Student: The target is a domain of elongation factor Tu from Pseudomonadota: MHHIIATIHIADDVDEPKEKGVRSGYSPHHKFASVDFLVSGVHTYENDHLHYPGETLETRISFPSWEYFKDAVKPGDSFEVLELDRLVGYGKVERVL

The starting antibody Fv is: VH: QVQLQESGPGLVKPSQTLSLTCSFSGFSPGKTTPSAGWIRQPSGKGLEWLAHIITSGKTYYNPSLKSRLTISKDTSKNQVSLKITSVTAADTAVYFCARGRRRSWRPASWGQGTLVTVSS VL: DIQMTQSTSSLSASVGDRVTITCRASQSTILADNWYQQKPGKAVKLLIYWFSLQGSGVPSRFSGSGSGTDYTLTISSLQQEDFATYFCQQGYGKRLTFGQGTKLEIK

Predicted structure:
Amino acid sequence: MHHIIATIHIADDVDEPKEKGVRSGYSPHHKFASVDFLVSGVHTYENDHLHYPGETLETRISFPSWEYFKDAVKPGDSFEVLELDRLVGYGKVERVL
Amino acid sequence: QVQLQESGPGLVKPSQTLSLTCSFSGFSPGKTTPSAGWIRQPSGKGLEWLAHIITSGKTYYNPSLKSRLTISKDTSKNQVSLKITSVTAADTAVYFCARGRRRSWRPASWGQGTLVTVSS
Amino acid sequence: DIQMTQSTSSLSASVGDRVTITCRASQSTILADNWYQQKPGKAVKLLIYWFSLQGSGVPSRFSGSGSGTDYTLTISSLQQEDFATYFCQQGYGKRLTFGQGTKLEIK
């Protein structure tokens, strides 16, 4: 069950870009301004190809912990996509499902 | 807290090369110089991005000015420098250096700016 | 090339007001909308990045929003220290373009 639809940008101007790419099933952390902690979420992209730094993707995200923070997330909210302290990308919530 | 300090000549004659230096302080010893860049503002006008350099050393330039710009960094001195060749009166502006955050370029922290006047 | 237009060059408001500053993109596919505060004699301050994320140390009264071609910076309750010039900026990584600025003045 997907909880949000977001626009995700895979960053290409960071020190450690995700050069090997990502595909559906990628499970990074997300930092929403309105949520005091990092949350893991599973990305599903429009296709099953590898996607690389510089790409912007419509992405469906499923959060295992959704029930603990769902009321704090609204359409238009932005977030960082992280692997611990490694910045991998950015996102914007388009719709809450 | 990281501080940024611009250093420049103040006055430059037309056709000369303008050289600017941004010095970073407040880093822990041994830390990499962050992504950094230059933005300028002519008196009473808007902001214009000039160039930036990311931690890996890759450089990006405003295409309308690219032939005249060179950005570089000196990690041993924690400095980022900009040269602008063949200056004219149109290059008179306050020049700001700025740095990125989380090892990405966006002008998150800015210096106070240094005025450069191009005049004969 | 994506242009950002701030059609209002000057805006008057009183302390305590809710203030909205607008910016229009020439295309609906911008990568990011960022907002900056500039005061005379002070360092320019990043307020909002990547559409609605707050910069470091930015008070909660500042928020960014928008979609398509229309973007806004909102100050929910104006403080004395908020009188400044505000710039929107589009772009991320490679090409950065700024709006013309909106000066917020004491009414």
């Amino acid at each position: 069950m997907h909880h949000i639809i977001a626009t995700i940008h895979i960053a290409d101007d960071v020190d450690e870009p995700k050069e090997k790419g990502v595909r559906s099933g990628y499970s990074p952390h997300h930092k929403f301004a309105s949520v005091d902690f990092l949350v893991s979420g599973v990305h599903t992209y429009e296709n099953d190809h590898l996607h690389y730094p510089g790409e912007t993707l419509e992405t469906r995200i499923s959060f295992p912990s959704w029930e603990y923070f769902k009321d704090a997330v609204k359409p238009g909210d932005s977030f960082e996509v992280l692997e611990l302290d490694r910045l991998v990308g950015y996102g914007k919530v388009e719709r809450v499902l | 807290q990281v501080q940024l300090q611009e250093s420049g000549p103040g006055l430059v004659k037309p056709s000369q090369t303008l050289s600017l230096t941004c010095s970073f302080s407040g880093f822990s010893p041994g830390k990499t110089t962050p992504s950094a860049g230059w933005i300028r503002q002519p008196s009473g006008k808007g902001l214009e991005w000039l160039a930036h350099i990311i931690t890996s050393g890759k450089t990006y330039y405003n295409p309308s000015l690219k032939s005249r710009l060179t950005i570089s960094k000196d990690t041993s001195k924690n400095q980022v420098s900009l040269k602008i060749t063949s200056v004219t009166a149109a290059d008179t502006a306050v020049y700001f250096c700025a740095r990125g955050r989380r090892r990405s370029w966006r002008p998150a922290s800015w210096g106070q700016g240094t005025l450069v006047t191009v005049s004969s | 090339d994506i242009q950002m237009t701030q059609s209002t060059s000057s805006l008057s408001a009183s302390v305590g007001d809710r203030v909205t500053i607008t910016c229009r993109a020439s295309q609906s596919t911008i990568l990011a909308d960022n907002w900056y505060q500039q005061k005379p004699g002070k360092a320019v301050k990043l307020l909002i990045y990547w559409f609605s994320l707050q910069g470091s140390g930015v008070p909660s009264r500042f928020s960014g929003s928008g979609s398509g071609t229309d973007y806004t910076l909102t100050i929910s309750s104006l403080q004395q220290e908020d009188f400044a010039t505000y710039f929107c900026q589009q772009g991320y990584g490679k090409r950065l373009t700024f709006g013309q600025g909106t000066k917020l003045e004491i009414k």

What is the site like?

Tutor: It spans strands carrying Ser78, Phe79, Glu80, Leu82, Leu87 and Lys92, and loops carrying Ala33, Asp85 and the acidic stretch Asp12, Asp13, Val14, Asp15. Antibody residues are marked HC or LC for heavy or light chain, numbered sequentially along each; unmarked residues are the target's. Structures and binding outcomes alike are computer predictions, not measurements.

Student: What does LC tyrosine 49 to histidine do in the framework?

Tutor: The starting design, our baseline, cannot be placed reliably on the target, so its contacts are unknown. Predicted affinity falls with histidine, and the placement stays too uncertain to say why.

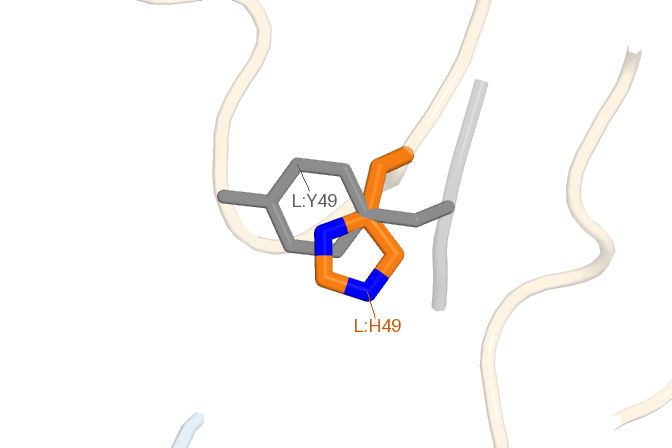
LC tyrosine 49 to histidine, with the old binder laid onto the new pose: old side chain gray, new orange, and no target residue (otherwise blue) near enough to draw. These views use one predicted model apiece and draw its polar contacts as dashes; a bond that most other predictions lack is treated as absent in the text.

Student: And HC threonine 55 to serine with LC leucine 53 to isoleucine?

Tutor: This pair, in CDR-H2 and CDR-L2, is computed to be unfavorable. The pose remains unsettled, and the two effects cannot be separated.

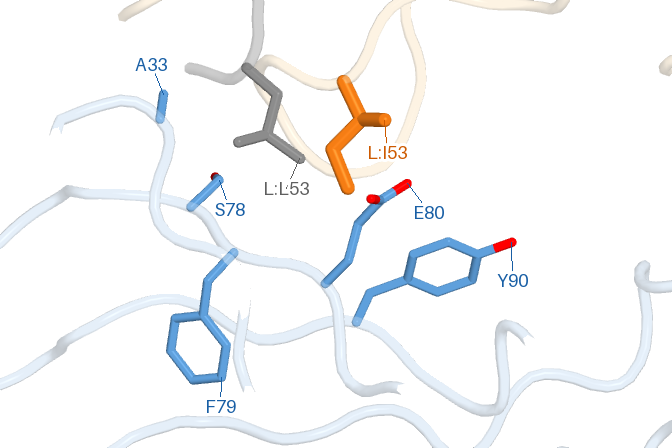
LC leucine 53 to isoleucine, near target Ala33, Ser78 and Phe79.

Student: What about HC arginine 103 to tryptophan, in CDR-H3?

Tutor: Computed binding goes down, with no dependable structure to explain it.

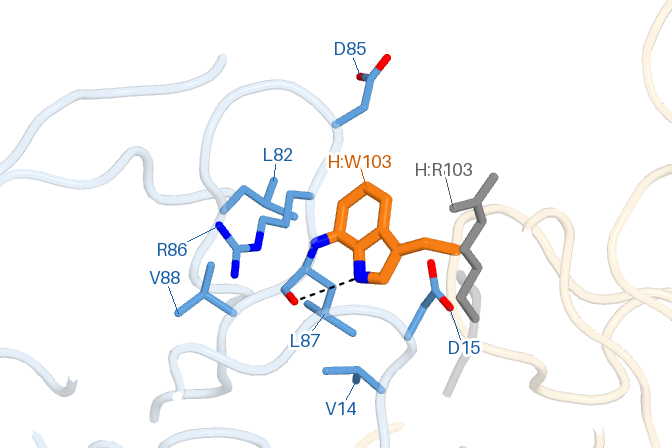
HC arginine 103 to tryptophan, near target Asp15, Asp85 and Leu87.

Student: LC lysine 94 to isoleucine, in CDR-L3?

Tutor: Predicted affinity falls. Losing a positive charge may hurt at an acidic site, but the contacts are unresolved.

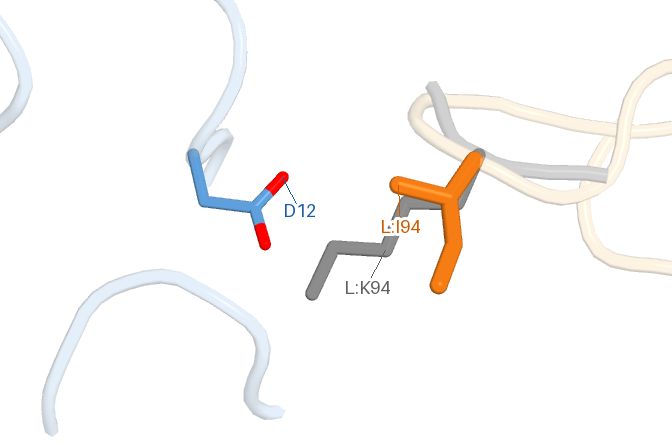
LC lysine 94 to isoleucine, beside target Asp12.

Student: HC tryptophan 105 to asparagine, in CDR-H3?

Tutor: Computed binding is about the same, and the pose is still doubtful. The edit is not kept.

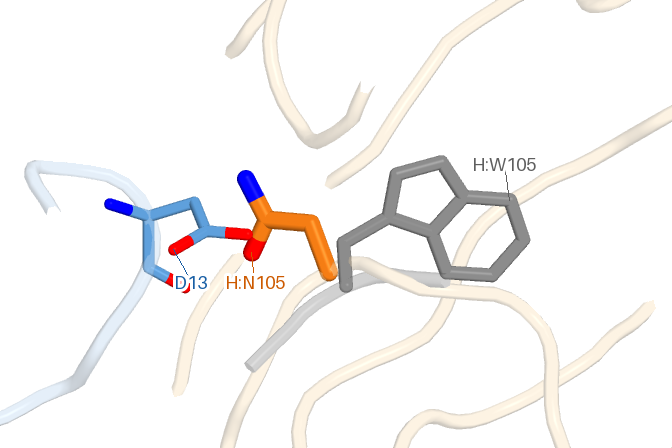
HC tryptophan 105 to asparagine, beside target Asp13.

Student: How about HC threonine 55 to asparagine?

Tutor: Predicted affinity holds roughly level, again without a clear placement, so the baseline stays.

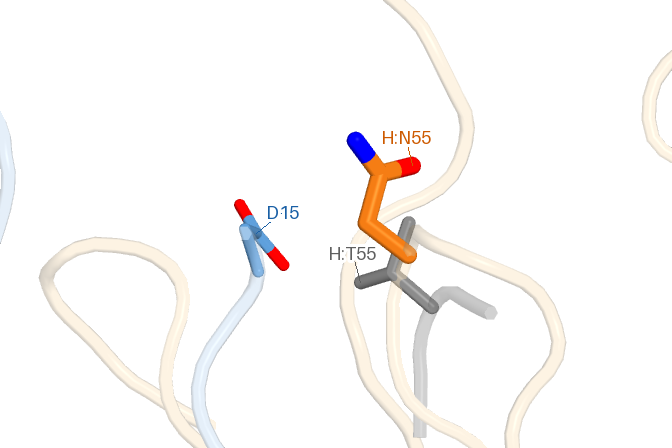
HC threonine 55 to asparagine, beside target Asp15.

Student: HC arginine 103 to tyrosine?

Tutor: Like tryptophan, this aromatic is computed to be unfavorable, and no trustworthy contacts show why.

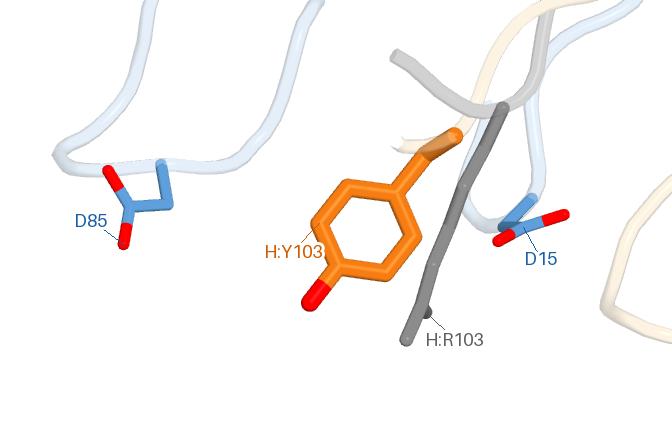
HC arginine 103 to tyrosine, near target Asp15 and Asp85.

Student: What of HC arginine 103 to glutamate with LC glycine 91 to serine, in CDR-L3?

Tutor: Predicted affinity rises, and both edits enter the baseline, which now has a credible pose. HC Glu103 rests against Asp15, their backbones hydrogen bonded, although their like charges sit close. LC Ser91 hydrogen bonds to Asp13, a natural pairing of hydroxyl and carboxylate. Either edit, or both, could account for the gain.

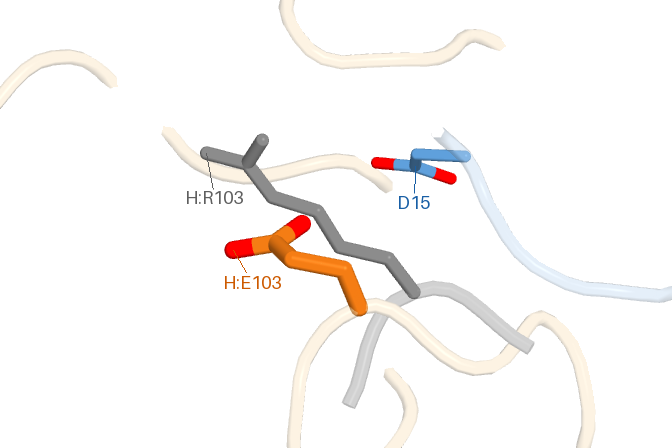
HC arginine 103 to glutamate, beside target Asp15.

Student: HC arginine 101 to threonine?

Tutor: This CDR-H3 arginine forms a salt bridge with Glu80. Computed binding goes down sharply with threonine, and the pose becomes unreliable. A short, neutral side chain cannot replace that charge pair, which probably helps anchor the loop.

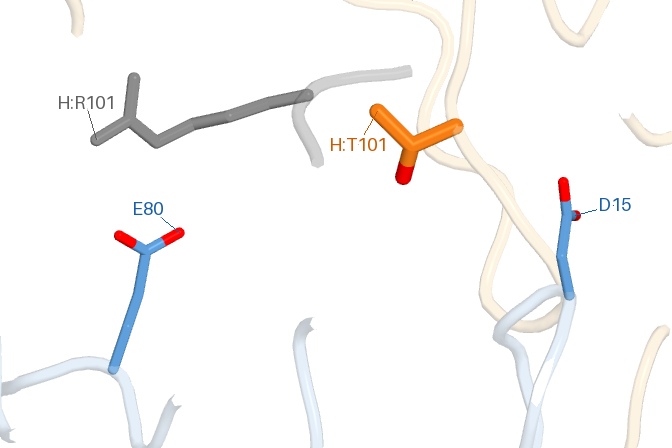
HC arginine 101 to threonine, laid onto the earlier design's pose, near target Asp15 and Glu80.

Student: LC phenylalanine 51 to leucine?

Tutor: The ring, in CDR-L2, lies against Ser78 and Lys92. The edit is computed to be favorable and joins the baseline. Leucine keeps only the Lys92 contact. A smaller hydrophobic group may fit more easily, though the contacts alone don't explain the gain.

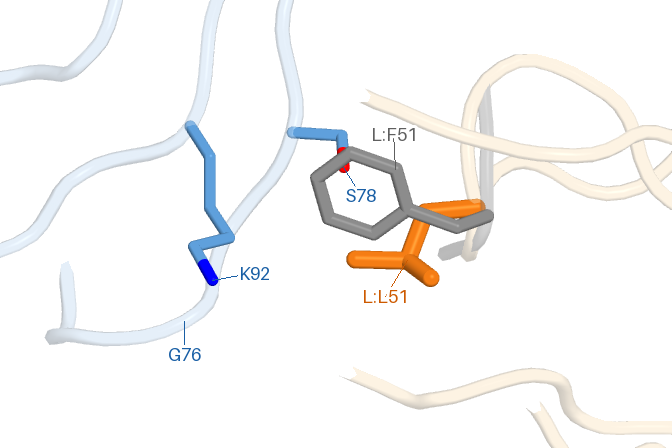
LC phenylalanine 51 to leucine, near target Gly76, Ser78 and Lys92.

Student: And HC isoleucine 54 to threonine?

Tutor: This CDR-H2 isoleucine touches Asp15. Computed binding goes up, so threonine is carried forward. It still touches Asp15, and HC His52 gains a hydrogen bond to that aspartate, while LC Trp50 loses contact with Glu80. A smaller, polar neighbor plausibly suits the carboxylate better.

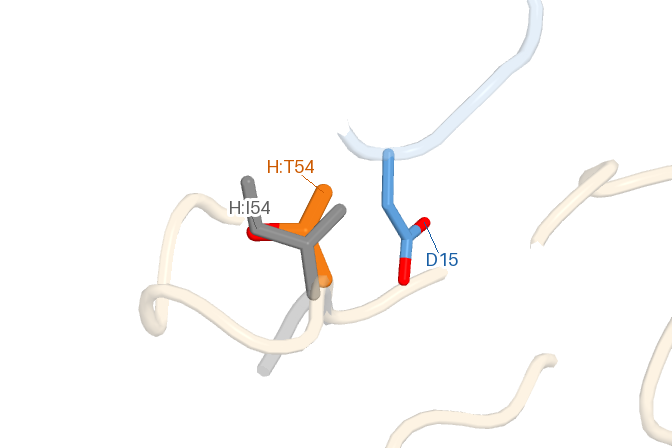
HC isoleucine 54 to threonine, beside target Asp15.

Student: What happens with HC arginine 102 to glycine?

Tutor: From CDR-H3, this arginine forms salt bridges with Glu80 and Asp85 and leans on Leu82 and Leu87. Predicted affinity falls steeply, and the antibody no longer has a reliable placement. The likely reason is that glycine supplies neither charge nor side-chain packing.

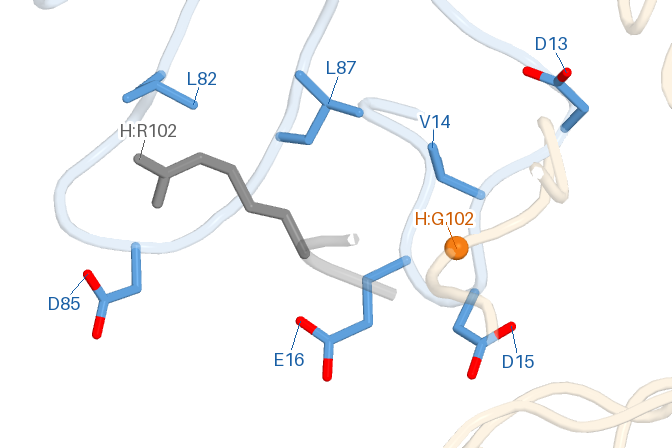
HC arginine 102 to glycine, laid onto the earlier design's pose, near target Leu82, Asp85 and Leu87.

Student: HC arginine 102 to asparagine?

Tutor: The same salt bridges and leucine contacts are involved. This design is computed to be strongly unfavorable. Asparagine touches only Asp85, suggesting that polarity cannot substitute for reach and charge.

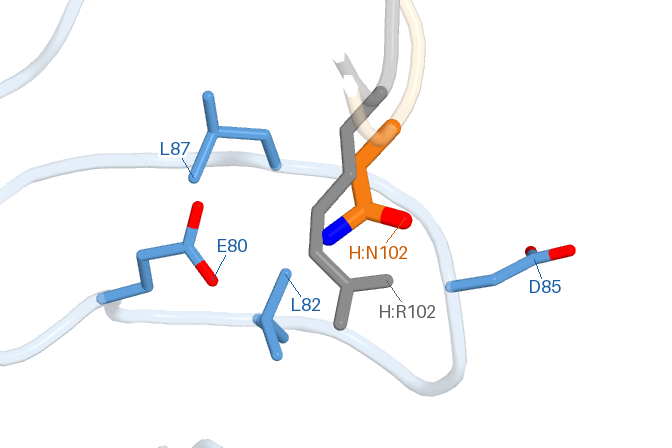
HC arginine 102 to asparagine, near target Glu80, Leu82, Asp85 and Leu87.

Student: HC arginine 102 to leucine?

Tutor: Against that same arginine, computed binding goes down a long way. Leucine meets Leu87 but forms no salt bridge. HC Thr55 gains a hydrogen bond to Asp15, while HC Trp105 loses its bond to the Val14 backbone and LC Leu51 leaves Lys92. Together, these replacements suggest the position needs both length and positive charge.

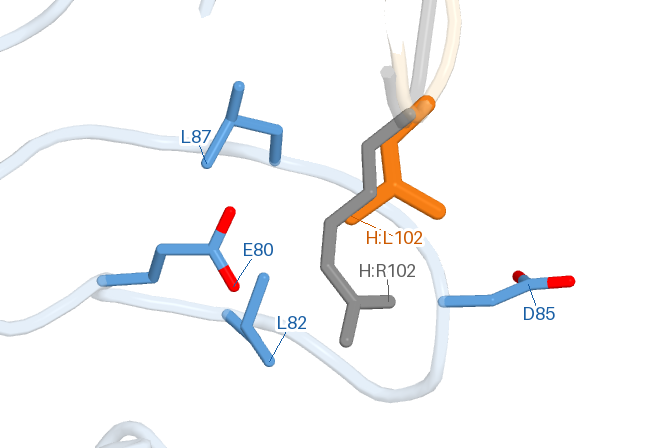
HC arginine 102 to leucine, near target Glu80, Leu82, Asp85 and Leu87.

Student: How about HC arginine 106 to leucine with LC leucine 53 to phenylalanine?

Tutor: HC Arg106, in CDR-H3, makes a salt bridge with Asp13, and LC Leu53 nestles against Ala33, Ser78 and Phe79. Predicted affinity falls. HC Leu106 makes no lasting contact, whereas LC Phe53 keeps those neighbors and adds Glu80. HC Arg102 and LC Trp50 also settle against Glu80, but HC Trp105 loses hydrogen bonds to Asp15 and the Val14 backbone. The lost polar contacts may outweigh the added packing, though neither edit is tested alone.

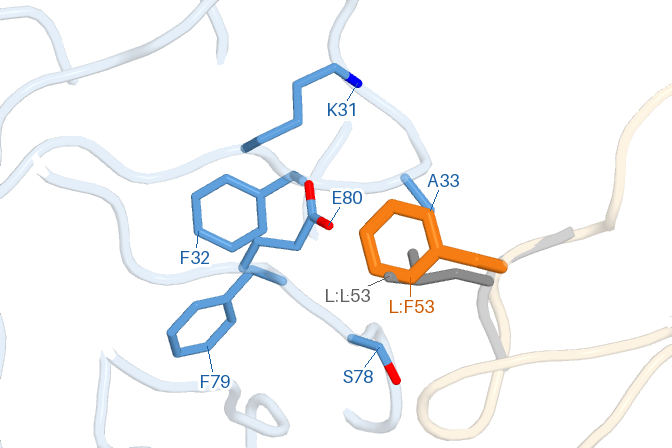
LC leucine 53 to phenylalanine, near target Ala33, Ser78, Phe79 and Glu80.

Student: HC serine 104 to asparagine?

Tutor: This CDR-H3 serine only grazes Asp13, Val14 and Leu87. The edit is computed to be highly unfavorable. Asparagine sits against Leu87, which hardly explains so large a loss; perhaps the larger side chain crowds the loop or alters its shape.

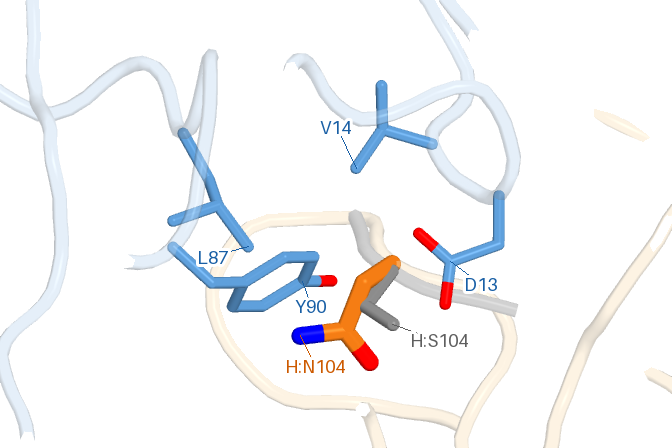
HC serine 104 to asparagine, near target Asp13, Val14, Leu87 and Tyr90.

Student: And HC arginine 101 to serine with LC serine 91 to phenylalanine?

Tutor: In the baseline, HC Arg101 pairs with Glu80 and LC Ser91 hydrogen bonds to Asp13. Computed binding goes down. HC Ser101 has no stable partner, and LC Phe91 lies against Asp12 and Asp13 without the hydrogen bond. HC Arg102 adds packing against Glu80, while HC Trp105 again loses its bonds to Val14 and Asp15. Lost polar contacts probably matter, but the blame cannot be divided, and it is unclear why the drop is milder than with HC Thr101.

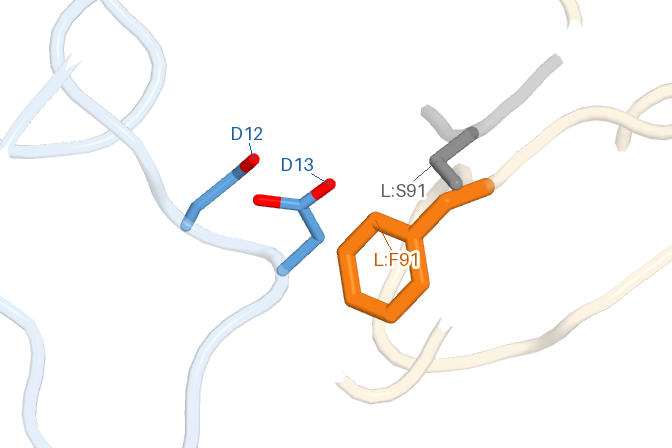
LC serine 91 to phenylalanine, near target Asp12 and Asp13.

Student: Which design comes out best overall?

Tutor: The one combining HC isoleucine 54 to threonine, HC arginine 103 to glutamate, LC phenylalanine 51 to leucine and LC glycine 91 to serine. Its predicted affinity is far above the starting design's, with moderate confidence in the modelled interface.

Its sequence is: VH: QVQLQESGPGLVKPSQTLSLTCSFSGFSPGKTTPSAGWIRQPSGKGLEWLAHITTSGKTYYNPSLKSRLTISKDTSKNQVSLKITSVTAADTAVYFCARGRRESWRPASWGQGTLVTVSS VL: DIQMTQSTSSLSASVGDRVTITCRASQSTILADNWYQQKPGKAVKLLIYWLSLQGSGVPSRFSGSGSGTDYTLTISSLQQEDFATYFCQQSYGKRLTFGQGTKLEIK

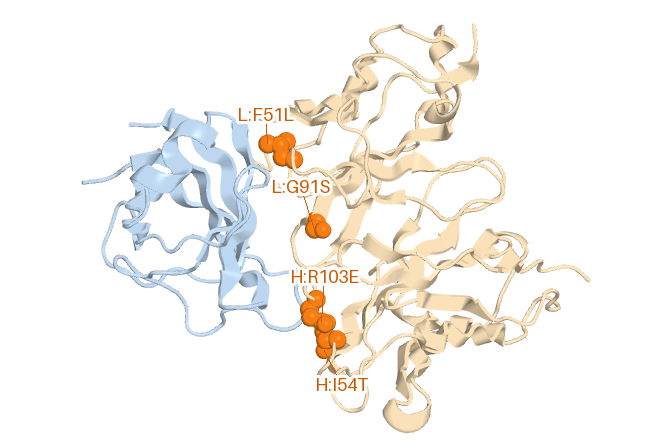
The final complex, target pale blue and binder pale orange, with side chains that differ from the start as orange spheres.

Student: So what does this target want from a binder?

Tutor: The predictions favor CDR-H3 arginines facing its acids: HC Arg101 at Glu80, HC Arg102 reaching Glu80 and Asp85 alongside Leu82 and Leu87, and, less certainly, HC Arg106 at Asp13. Positive charge is not required everywhere, since HC Glu103 is accommodated with a backbone hydrogen bond.

Around Asp13 and Asp15, they favor small polar side chains, HC Thr54 and possibly LC Ser91, amid hydrogen bonds from HC Ser35, HC His52 and HC Trp105. On the strands, medium-sized hydrophobic groups appear to suit, with LC Leu51 against Lys92 and LC Leu53 against Ser78 and Phe79.

They argue against short, neutral replacements for those arginines, especially HC Arg101 and HC Arg102, and against enlarging HC Ser104 to asparagine. With less structural support, they also disfavor aromatics at HC position 103, histidine for LC Tyr49 and isoleucine for LC Lys94.